Reading a nanobody interface on F420H2 dehydrogenase subunit O

The surface this nanobody covers on subunit O of the Methanosarcinaceae F420H2 dehydrogenase has two parts. One is a short helix with its flanking loops, offering an arginine and two aromatic rings. The other is a stretch of strands bearing an isoleucine and a lysine. All structures and outcomes here are computed rather than measured, with a model scoring each interface in silico.

Target: MADCDLCSVSIPTVVPVRVFVPRFENSYPEGIWKGLCEPCLKAAKETADRFATSSSCGTAGKCDLCGTIAQLQPVQISRPSFSKGQEEDTVMLCKKCLAAVQEADKNWQKEKEQEQHEHH

Starting nanobody: QVQLVESGGGVVQTGDSLMLSCTVSGHTLPINYMGWFRQTPRKQREFVAAIIPSDGETIYGNSVKGRFTVSRDNAKNMVYLRMNSLKPEDTAVYFCAVELLAGPGSSPGDDLEYWGQGTQVTVSS

Co-folded model of the target and the binder:
């Protein structure tokens, strides 16, 4: 079981996302692996695609995926809530993490296509 | 032991200026960023401003951009926040924060972020 790094849901498999984290540049120069559930991956990917076609300003703060102080874009996610069943939340992601999600989504789609074509 | 000590808070009037200082000591790793956050009793902690020592880059929250200036003194391991054109909405406890660079053998889960105890800033109408 693994936890989604955005919504904290516990699931058997998360989508791997490689992020560069400057505070770990000396120990992890190739990046650090994060994991997202498919709904959070989709929400972040849709946000990333929207900003590829616009020059919208962000809000400064700490990125909810890599922790870096940067300009951030809001991503609407959904997480389970005991009192409400489902609860909407907004997480803030930096440009580099949004790009990392796009790459992760591309790799994940290839994995799913490969598994669907596997025989036996 | 890493310690952060804030100073310079107080009660001021709308339109006034104030400067906060923070001294950082006891760290054995290089600093990744130095910065300021603020909190009111009913809200989550809000990012205010930060400076990245390696290149001097500064980053500001939208509500303070153009009014506040963050700076540092490398020789003294101090970070400053100059607050101009203060508004009642700026009333909060201001916290100094630093994040250290990870050393060899560190884990991604290691906590490298340190906080001061905070200093109160109150802006009267």
């Amino acid at each position: 079981m693994a936890d989604c790094d955005l919504c904290s849901v516990s699931i058997p498999t998360v989508v791997p996302v490689r992020v560069f984290v400057p505070r770990f540049e000396n120990s992890y120069p190739e990046g650090i692996w994060k994991g997202l559930c498919e709904p959070c991956l989709k929400a972040a990917k849709e946000t990333a695609d929207r900003f590829a076609t616009s020059s919208s300003c962000g809000t400064a703060g700490k990125c909810d995926l890599c922790g870096t102080i940067a300009q951030l874009q809001p991503v609407q996610i959904s997480r389970p809530s005991f009192s409400k069943g489902q609860e909407e939340d907004t997480v803030m992601l930096c440009k580099k993490c949004l790009a990392a999600v796009q790459e992760a989504d591309k790799n994940w789609q290839k994995e799913k296509e490969q598994e669907q074509h596997e025989h036996h | 032991q890493v310690q952060l000590v804030e100073s310079g808070g107080g009660v001021v009037q709308t339109g006034d200026s104030l400067m906060l200082s923070c001294t950082v000591s006891g760290h054995t790793l290089p600093i990744n960023y130095m910065g300021w956050f603020r909190q009111t009793p009913r809200k989550q902690r809000e990012f205010v401003a930060a400076i990245i020592p390696s290149d001097g880059e500064t980053i500001y929250g939208n509500s303070v951009k153009g009014r506040f200036t963050v700076s540092r003194d490398n020789a003294k391991n101090m970070v400053y926040l100059r607050m101009n054109s203060l508004k009642p909405e700026d009333t909060a406890v201001y916290f100094c924060a630093v994040e250290l660079l990870a050393g060899p053998g560190s884990s991604p889960g290691d906590d490298l972020e340190y906080w001061g105890q905070g200093t109160q800033v109150t802006v009267s109408s």

Numbering runs sequentially along each chain, without an antibody scheme. The binder's CDR3 loop lies against target Arg23, Phe24, Ser27 and Tyr28, while CDR1, CDR2 and the framework meet target Ile69. Every mutation is in the binder, and each step is built on, and compared with, the best design so far.

We begin in CDR3 with leucine 100 to proline and leucine 101 to proline. Leu100 grazes target Arg23, and Leu101 rests against it. The variant is inferior by the score. Both prolines only brush the arginine, and binder Ser106 loses its backbone hydrogen bond to target Tyr28. Consecutive prolines may constrain the loop awkwardly.

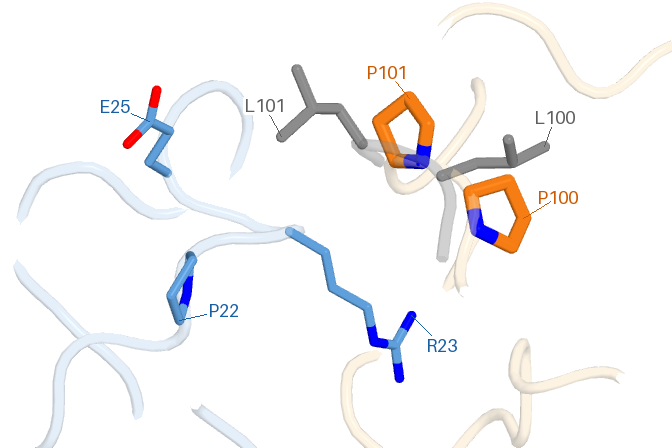
Prolines at binder positions 100 and 101 near Pro22, Arg23 and Glu25, with old side chains gray, new ones orange and target residues blue. Dashes in these pictures mark polar contacts in a single prediction; the text goes by what most predictions agree on, which may be fewer bonds.

The next step combines asparagine 32 to glutamine in CDR1 with glutamate 99 to aspartate and glycine 103 to proline. Asn32 touches target Arg23, Glu99 forms a salt bridge with it, and the Gly103 backbone hydrogen-bonds to target Ser27. Predicted affinity increases, and all three are carried forward. Gln32 meets target Pro22, Asp99 keeps the bridge, and Pro103 gives up the hydrogen bond. Binder Ala102 and Asp110 gain contacts with Arg23, and Leu101 reaches target Glu25. The shorter acid may draw the loop closer around the arginine.

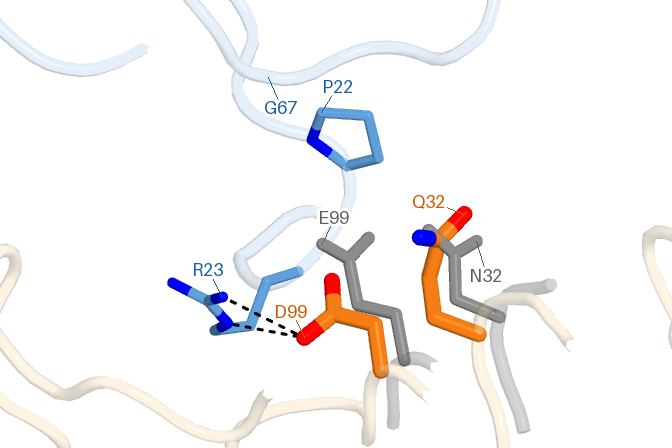
Glutamate 99 to aspartate and asparagine 32 to glutamine, with target Pro22, Arg23 and Gly67.

Now take tyrosine 33 to leucine, leucine 100 to glutamine and leucine 112 to aspartate. Tyr33 lies against target Ile69, Leu100 skims target Arg23, and Leu112 now leans on that arginine. Together these are predicted to impair binding severely. The model cannot place the binder reliably, so contacts offer no explanation.

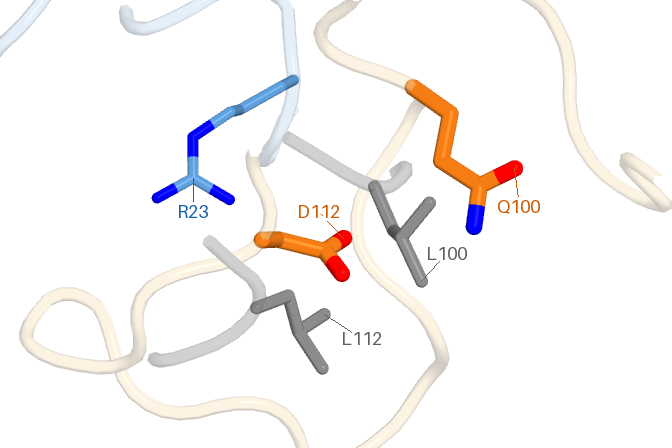
Leucine 112 to aspartate and leucine 100 to glutamine, beside target Arg23.

Leucine 100 to asparagine comes with proline 108 to glutamine. Leu100 has only its light contact with target Arg23, while Pro108 nestles against target Tyr28 and Ile32. The pair is computed to be highly unfavorable, and no dependable complex emerges. Losing proline's rigid, nonpolar ring is a plausible cause, though position 100 could also contribute.

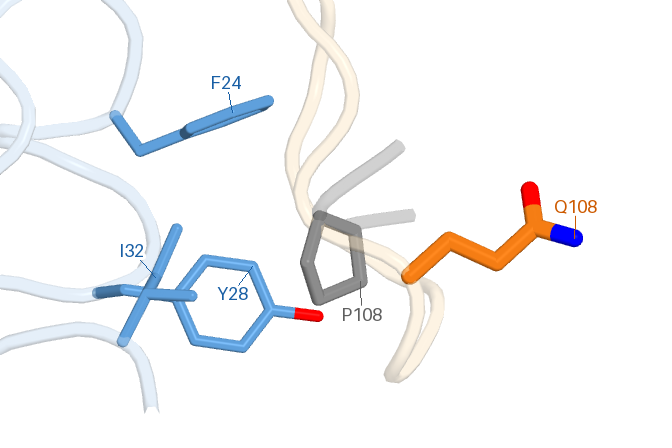
Proline 108 to glutamine, overlaid on the earlier design's pose, with target Phe24, Tyr28 and Ile32.

Consider tyrosine 33 to tryptophan, proline 103 to phenylalanine and aspartate 110 to proline. Tyr33 covers target Ile69, Pro103 brushes target Ser27, and Asp110 touches target Phe24 while its backbone bonds to target Arg23. The set is predicted to be deleterious. Trp33 adds contacts with target Lys62 and Gly67, and the Phe103 backbone bonds to Ser27, but Pro110 loses its hold on the target. That loss may outweigh the gains.

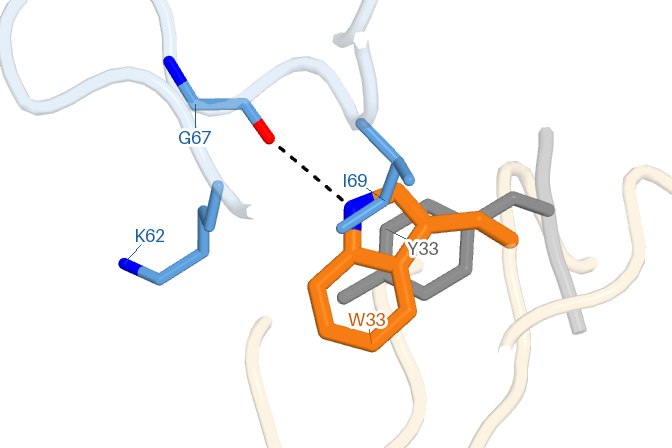
Tyrosine 33 to tryptophan, with target Lys62, Gly67 and Ile69.

Glutamine 32 to asparagine and proline 103 to glycine restore two starting residues. Gln32 contacts target Pro22, and Pro103 lightly meets target Ser27. The change is predicted to be neutral and is not kept. The restored residues make much the same contacts as those they replace. Since this variant differs from the start only by Asp99, the aspartate probably accounts for the earlier gain.

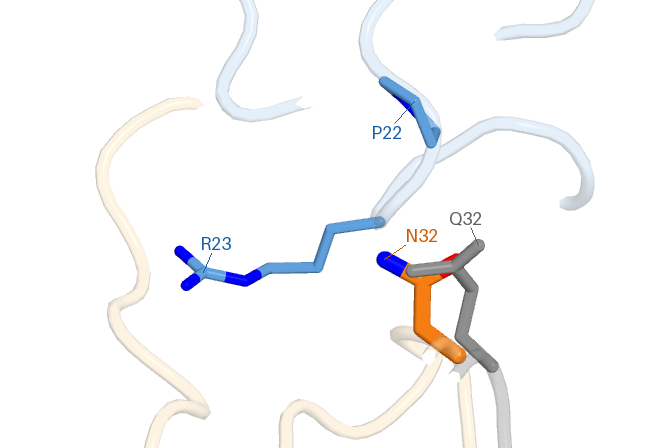
Glutamine 32 to asparagine, near target Pro22 and Arg23.

The following step pairs proline 104 to leucine with glutamate 113 to aspartate. Pro104 grazes target Ser27, and Glu113 forms a salt bridge with target Lys62. Predicted affinity decreases. Leu104 reaches target Asn26 and Asp113 bridges both Lys62 and Arg23, yet binder residues 32, 101 and 102 each lose a contact. An extra salt bridge may not repay a disturbed fit elsewhere.

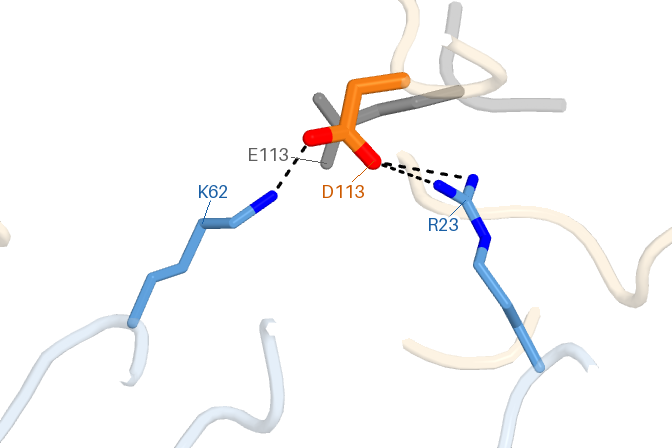
Glutamate 113 to aspartate, with target Arg23 and Lys62.

Isoleucine 59 to valine, in CDR2, accompanies serine 106 to aspartate. Ile59 sits against target Ile69, and Ser106 hydrogen-bonds to target Ser27 and, through its backbone, Tyr28. This design is far inferior by the score. Val59 still meets Ile69, but Asp106 keeps only a backbone bond to Ser27, and binder Asp110 leaves target Phe24. A charge may be poorly tolerated beside these aromatic rings.

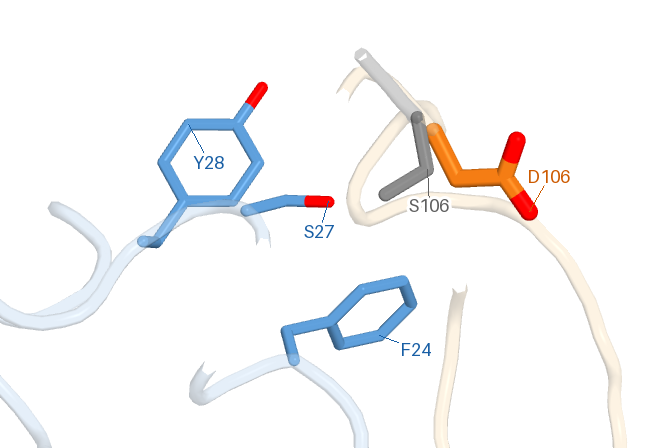
Serine 106 to aspartate, with target Phe24, Ser27 and Tyr28.

Next come leucine 101 to proline, alanine 102 to isoleucine and leucine 112 to phenylalanine. All three old residues contact target Arg23. Leu101 also touches target Glu25, while Ala102 touches target Phe24 and makes a backbone-to-backbone hydrogen bond with Arg23. Predicted affinity falls sharply. Ile102 loses that bond and meets target Phe24, Ser27 and Tyr28, Pro101 hardly reaches Arg23, and Phe112 makes no lasting contact. The loop appears to slip off the arginine.

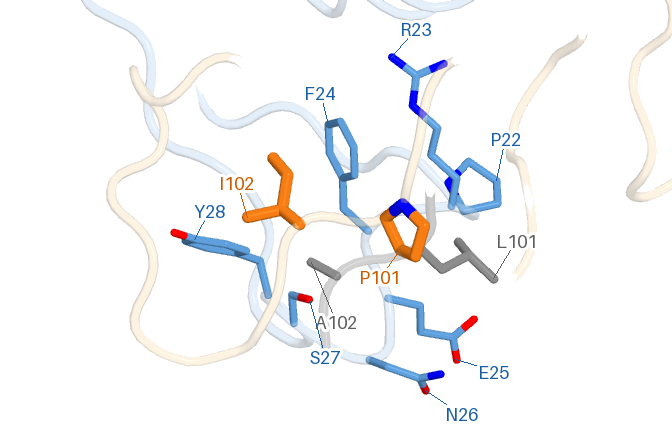
Alanine 102 to isoleucine and leucine 101 to proline, along target Pro22 through Tyr28.

Another step makes glutamine 32 to methionine, aspartate 111 to tryptophan and glutamate 113 to tryptophan. Gln32 touches target Pro22, and the acids form salt bridges with target Arg23 and Lys62, respectively. The combination is predicted to be strongly deleterious, leaving the binder's position uncertain. Tryptophan can replace neither salt bridge, which is a likely reason.

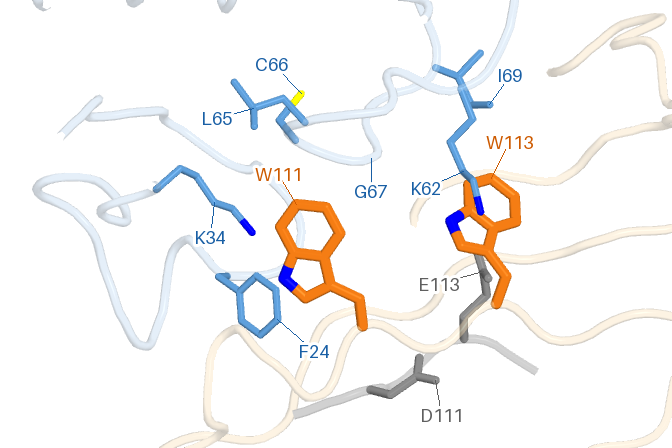
Tryptophans at binder positions 111 and 113, with target residues including Phe24, Lys34, Lys62 and Ile69.

Tyrosine 33 to arginine joins leucine 112 to phenylalanine. The old residues rest on target Ile69 and Arg23, respectively. The result is computed to be very unfavorable. Arg33 keeps Ile69 and bonds to the backbone of target Gly67, but brings positive charge near Arg23. Phe112 moves to target Phe24, and binder Ser106 loses its hydrogen bonds. Repulsion and a displaced loop could both contribute.

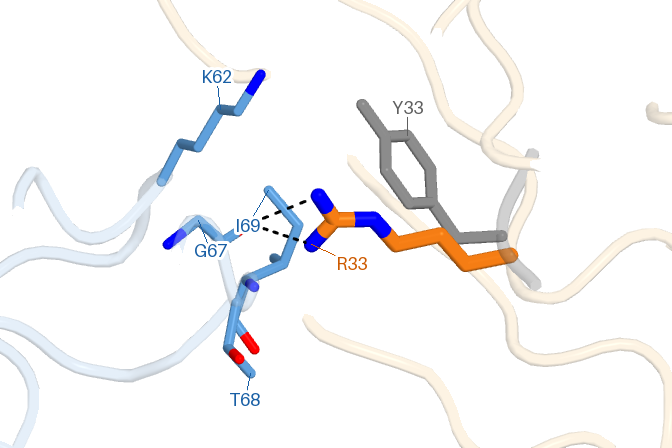
Tyrosine 33 to arginine, with target Lys62, Gly67, Thr68 and Ile69.

We turn to glycine 109 to asparagine and aspartate 110 to serine. Gly109 has no persistent target contact, while Asp110 touches target Phe24 and bonds through its backbone to target Arg23. The pair is predicted to improve binding, and both enter the best design so far. Ser110 preserves both interactions, Asn109 brushes Phe24, and binder Ser106 loses its bond to target Ser27. The contacts do not explain the gain, though a neutral residue may suit the phenylalanine's surroundings better.

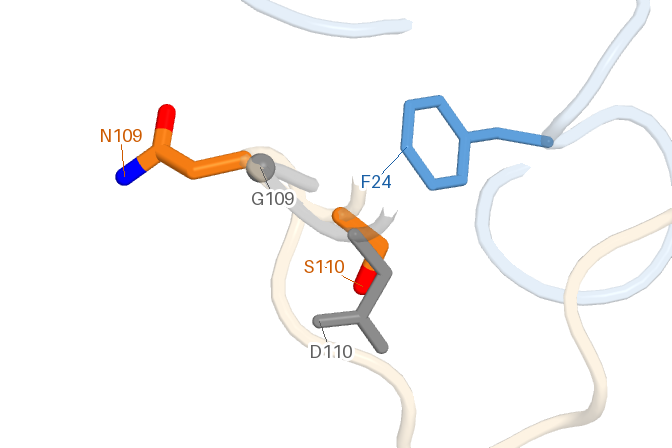
Aspartate 110 to serine and glycine 109 to asparagine, beside target Phe24.

On this background we try tyrosine 33 to alanine, leucine 101 to methionine and leucine 112 to aspartate. Tyr33 contacts target Ile69, both leucines contact target Arg23, and Leu101 also meets target Glu25. Predicted affinity drops steeply. Met101 adds target Pro22 and Asp112 bridges to Arg23, but binder Asp111 loses its own bridge and Ala33 no longer holds Ile69. One ion pair seems merely to replace another while nonpolar contact is lost.

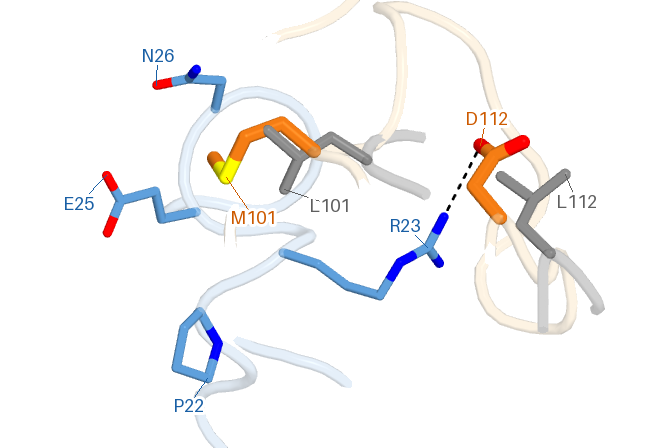
Leucine 101 to methionine and leucine 112 to aspartate, with target Pro22, Arg23, Glu25 and Asn26.

Glutamine 32 to leucine, tyrosine 33 to phenylalanine and leucine 101 to alanine follow. The old residues touch target Pro22, Ile69, and Arg23 with Glu25, respectively. By the score, the variant is markedly inferior. Leu32 shifts to Arg23 and Phe33 retains Ile69, but Ala101 scarcely reaches the arginine, which also loses its bonds to binder Ser110 and Asp111. A smaller residue at 101 may leave Arg23 less well supported.

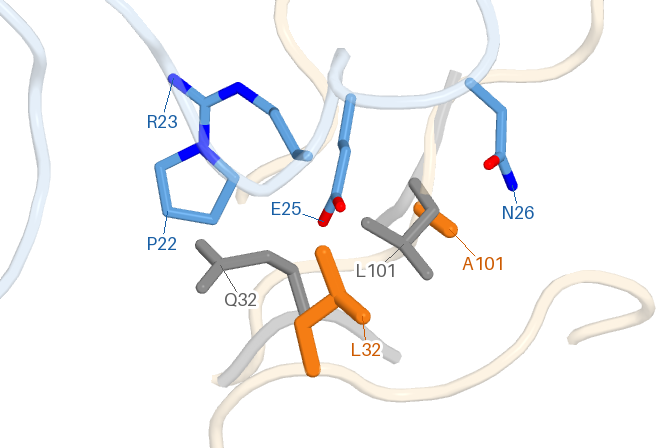
Leucine 101 to alanine and glutamine 32 to leucine, with target Pro22, Arg23, Glu25 and Asn26.

Now consider proline 104 to glycine, serine 106 to arginine and glutamate 113 to threonine. Pro104 skims target Asn26 and Ser27, the Ser106 backbone bonds to target Tyr28, and Glu113 pairs with target Lys62. These mutations are predicted to impair binding greatly, and the model settles on no trustworthy arrangement. Added flexibility, added positive charge and the missing acid are all possible causes.

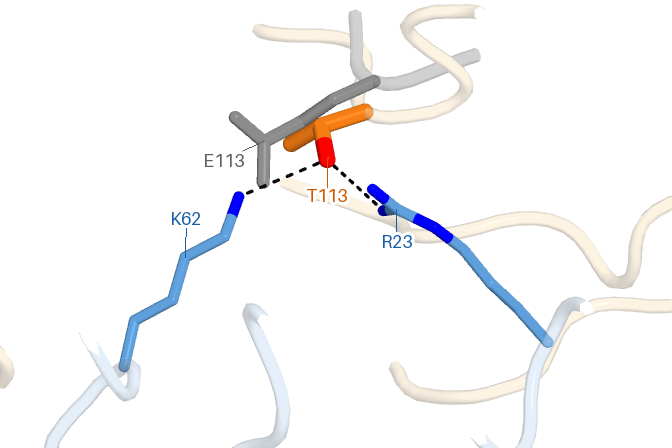
Glutamate 113 to threonine, with target Arg23 and Lys62.

Take alanine 50 to phenylalanine, in CDR2, with leucine 101 to aspartate and proline 104 to leucine. Ala50 adjoins target Ile69, Leu101 spans target Arg23 and Glu25, and Pro104 lightly meets target Asn26 and Ser27. The set is computed to be strongly unfavorable. With no reliable placement to inspect, we can only suspect crowding at Ile69 or repulsion from Glu25.

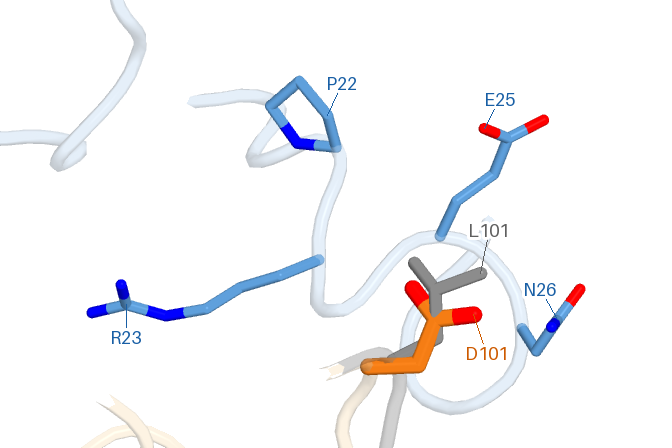
Leucine 101 to aspartate, with target Pro22, Arg23, Glu25 and Asn26.

Glutamine 32 to asparagine is combined with alanine 102 to arginine and asparagine 109 to serine. Gln32 touches target Pro22, Ala102 fits against target Arg23 and Phe24, and Asn109 grazes Phe24. The step is predicted to be deleterious. Asn32 moves to Arg23 and Ser109 makes no lasting contact. Arg102 keeps the backbone bond but sets its charge beside Arg23, and binder Asp99 loses its salt bridge, suggesting an electrostatic penalty.

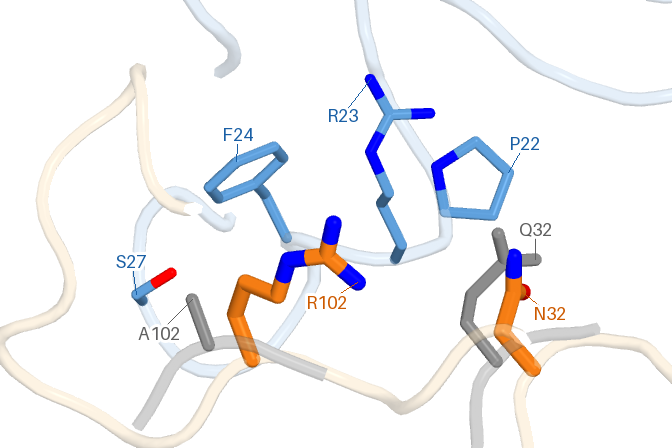
Alanine 102 to arginine and glutamine 32 to asparagine, with target Pro22, Arg23, Phe24 and Ser27.

The best design overall carries Gln32, Asp99, Pro103, Asn109 and Ser110. It is far superior to the start by the score, although its modelled interface is only moderately confident.

Final nanobody: QVQLVESGGGVVQTGDSLMLSCTVSGHTLPIQYMGWFRQTPRKQREFVAAIIPSDGETIYGNSVKGRFTVSRDNAKNMVYLRMNSLKPEDTAVYFCAVDLLAPPGSSPNSDLEYWGQGTQVTVSS

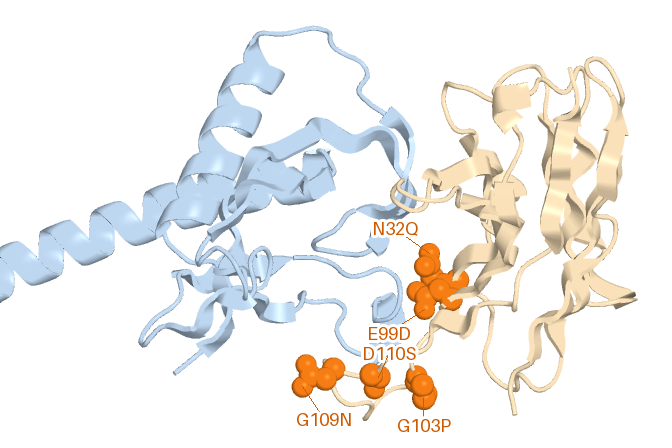
The final complex, with the target pale blue, the binder pale orange and side chains that differ from the start as orange spheres.

What does this target want? The predictions favor a binder that surrounds target Arg23, with aspartates at 99 and 111, leucines at 101 and 112, and backbone hydrogen bonds from small residues at 102 and 110. Binder Glu113 supplies an acid for target Lys62. Binder Pro108 fits target Tyr28 and Ile32, with the Ser106 backbone bonding to Tyr28. Target Ile69 is covered by the aromatic and aliphatic side chains of binder Tyr33, Phe47, Ala50 and Ile59.

The predictions disfavor positive charge near Arg23, removal of the paired acids, charge at 106, and replacement of Leu101 or Pro108, while positions 32 and 103 allow some variation. Because the mutations come in groups, most of these preferences are inferences, with the clearest support for aspartate at 99.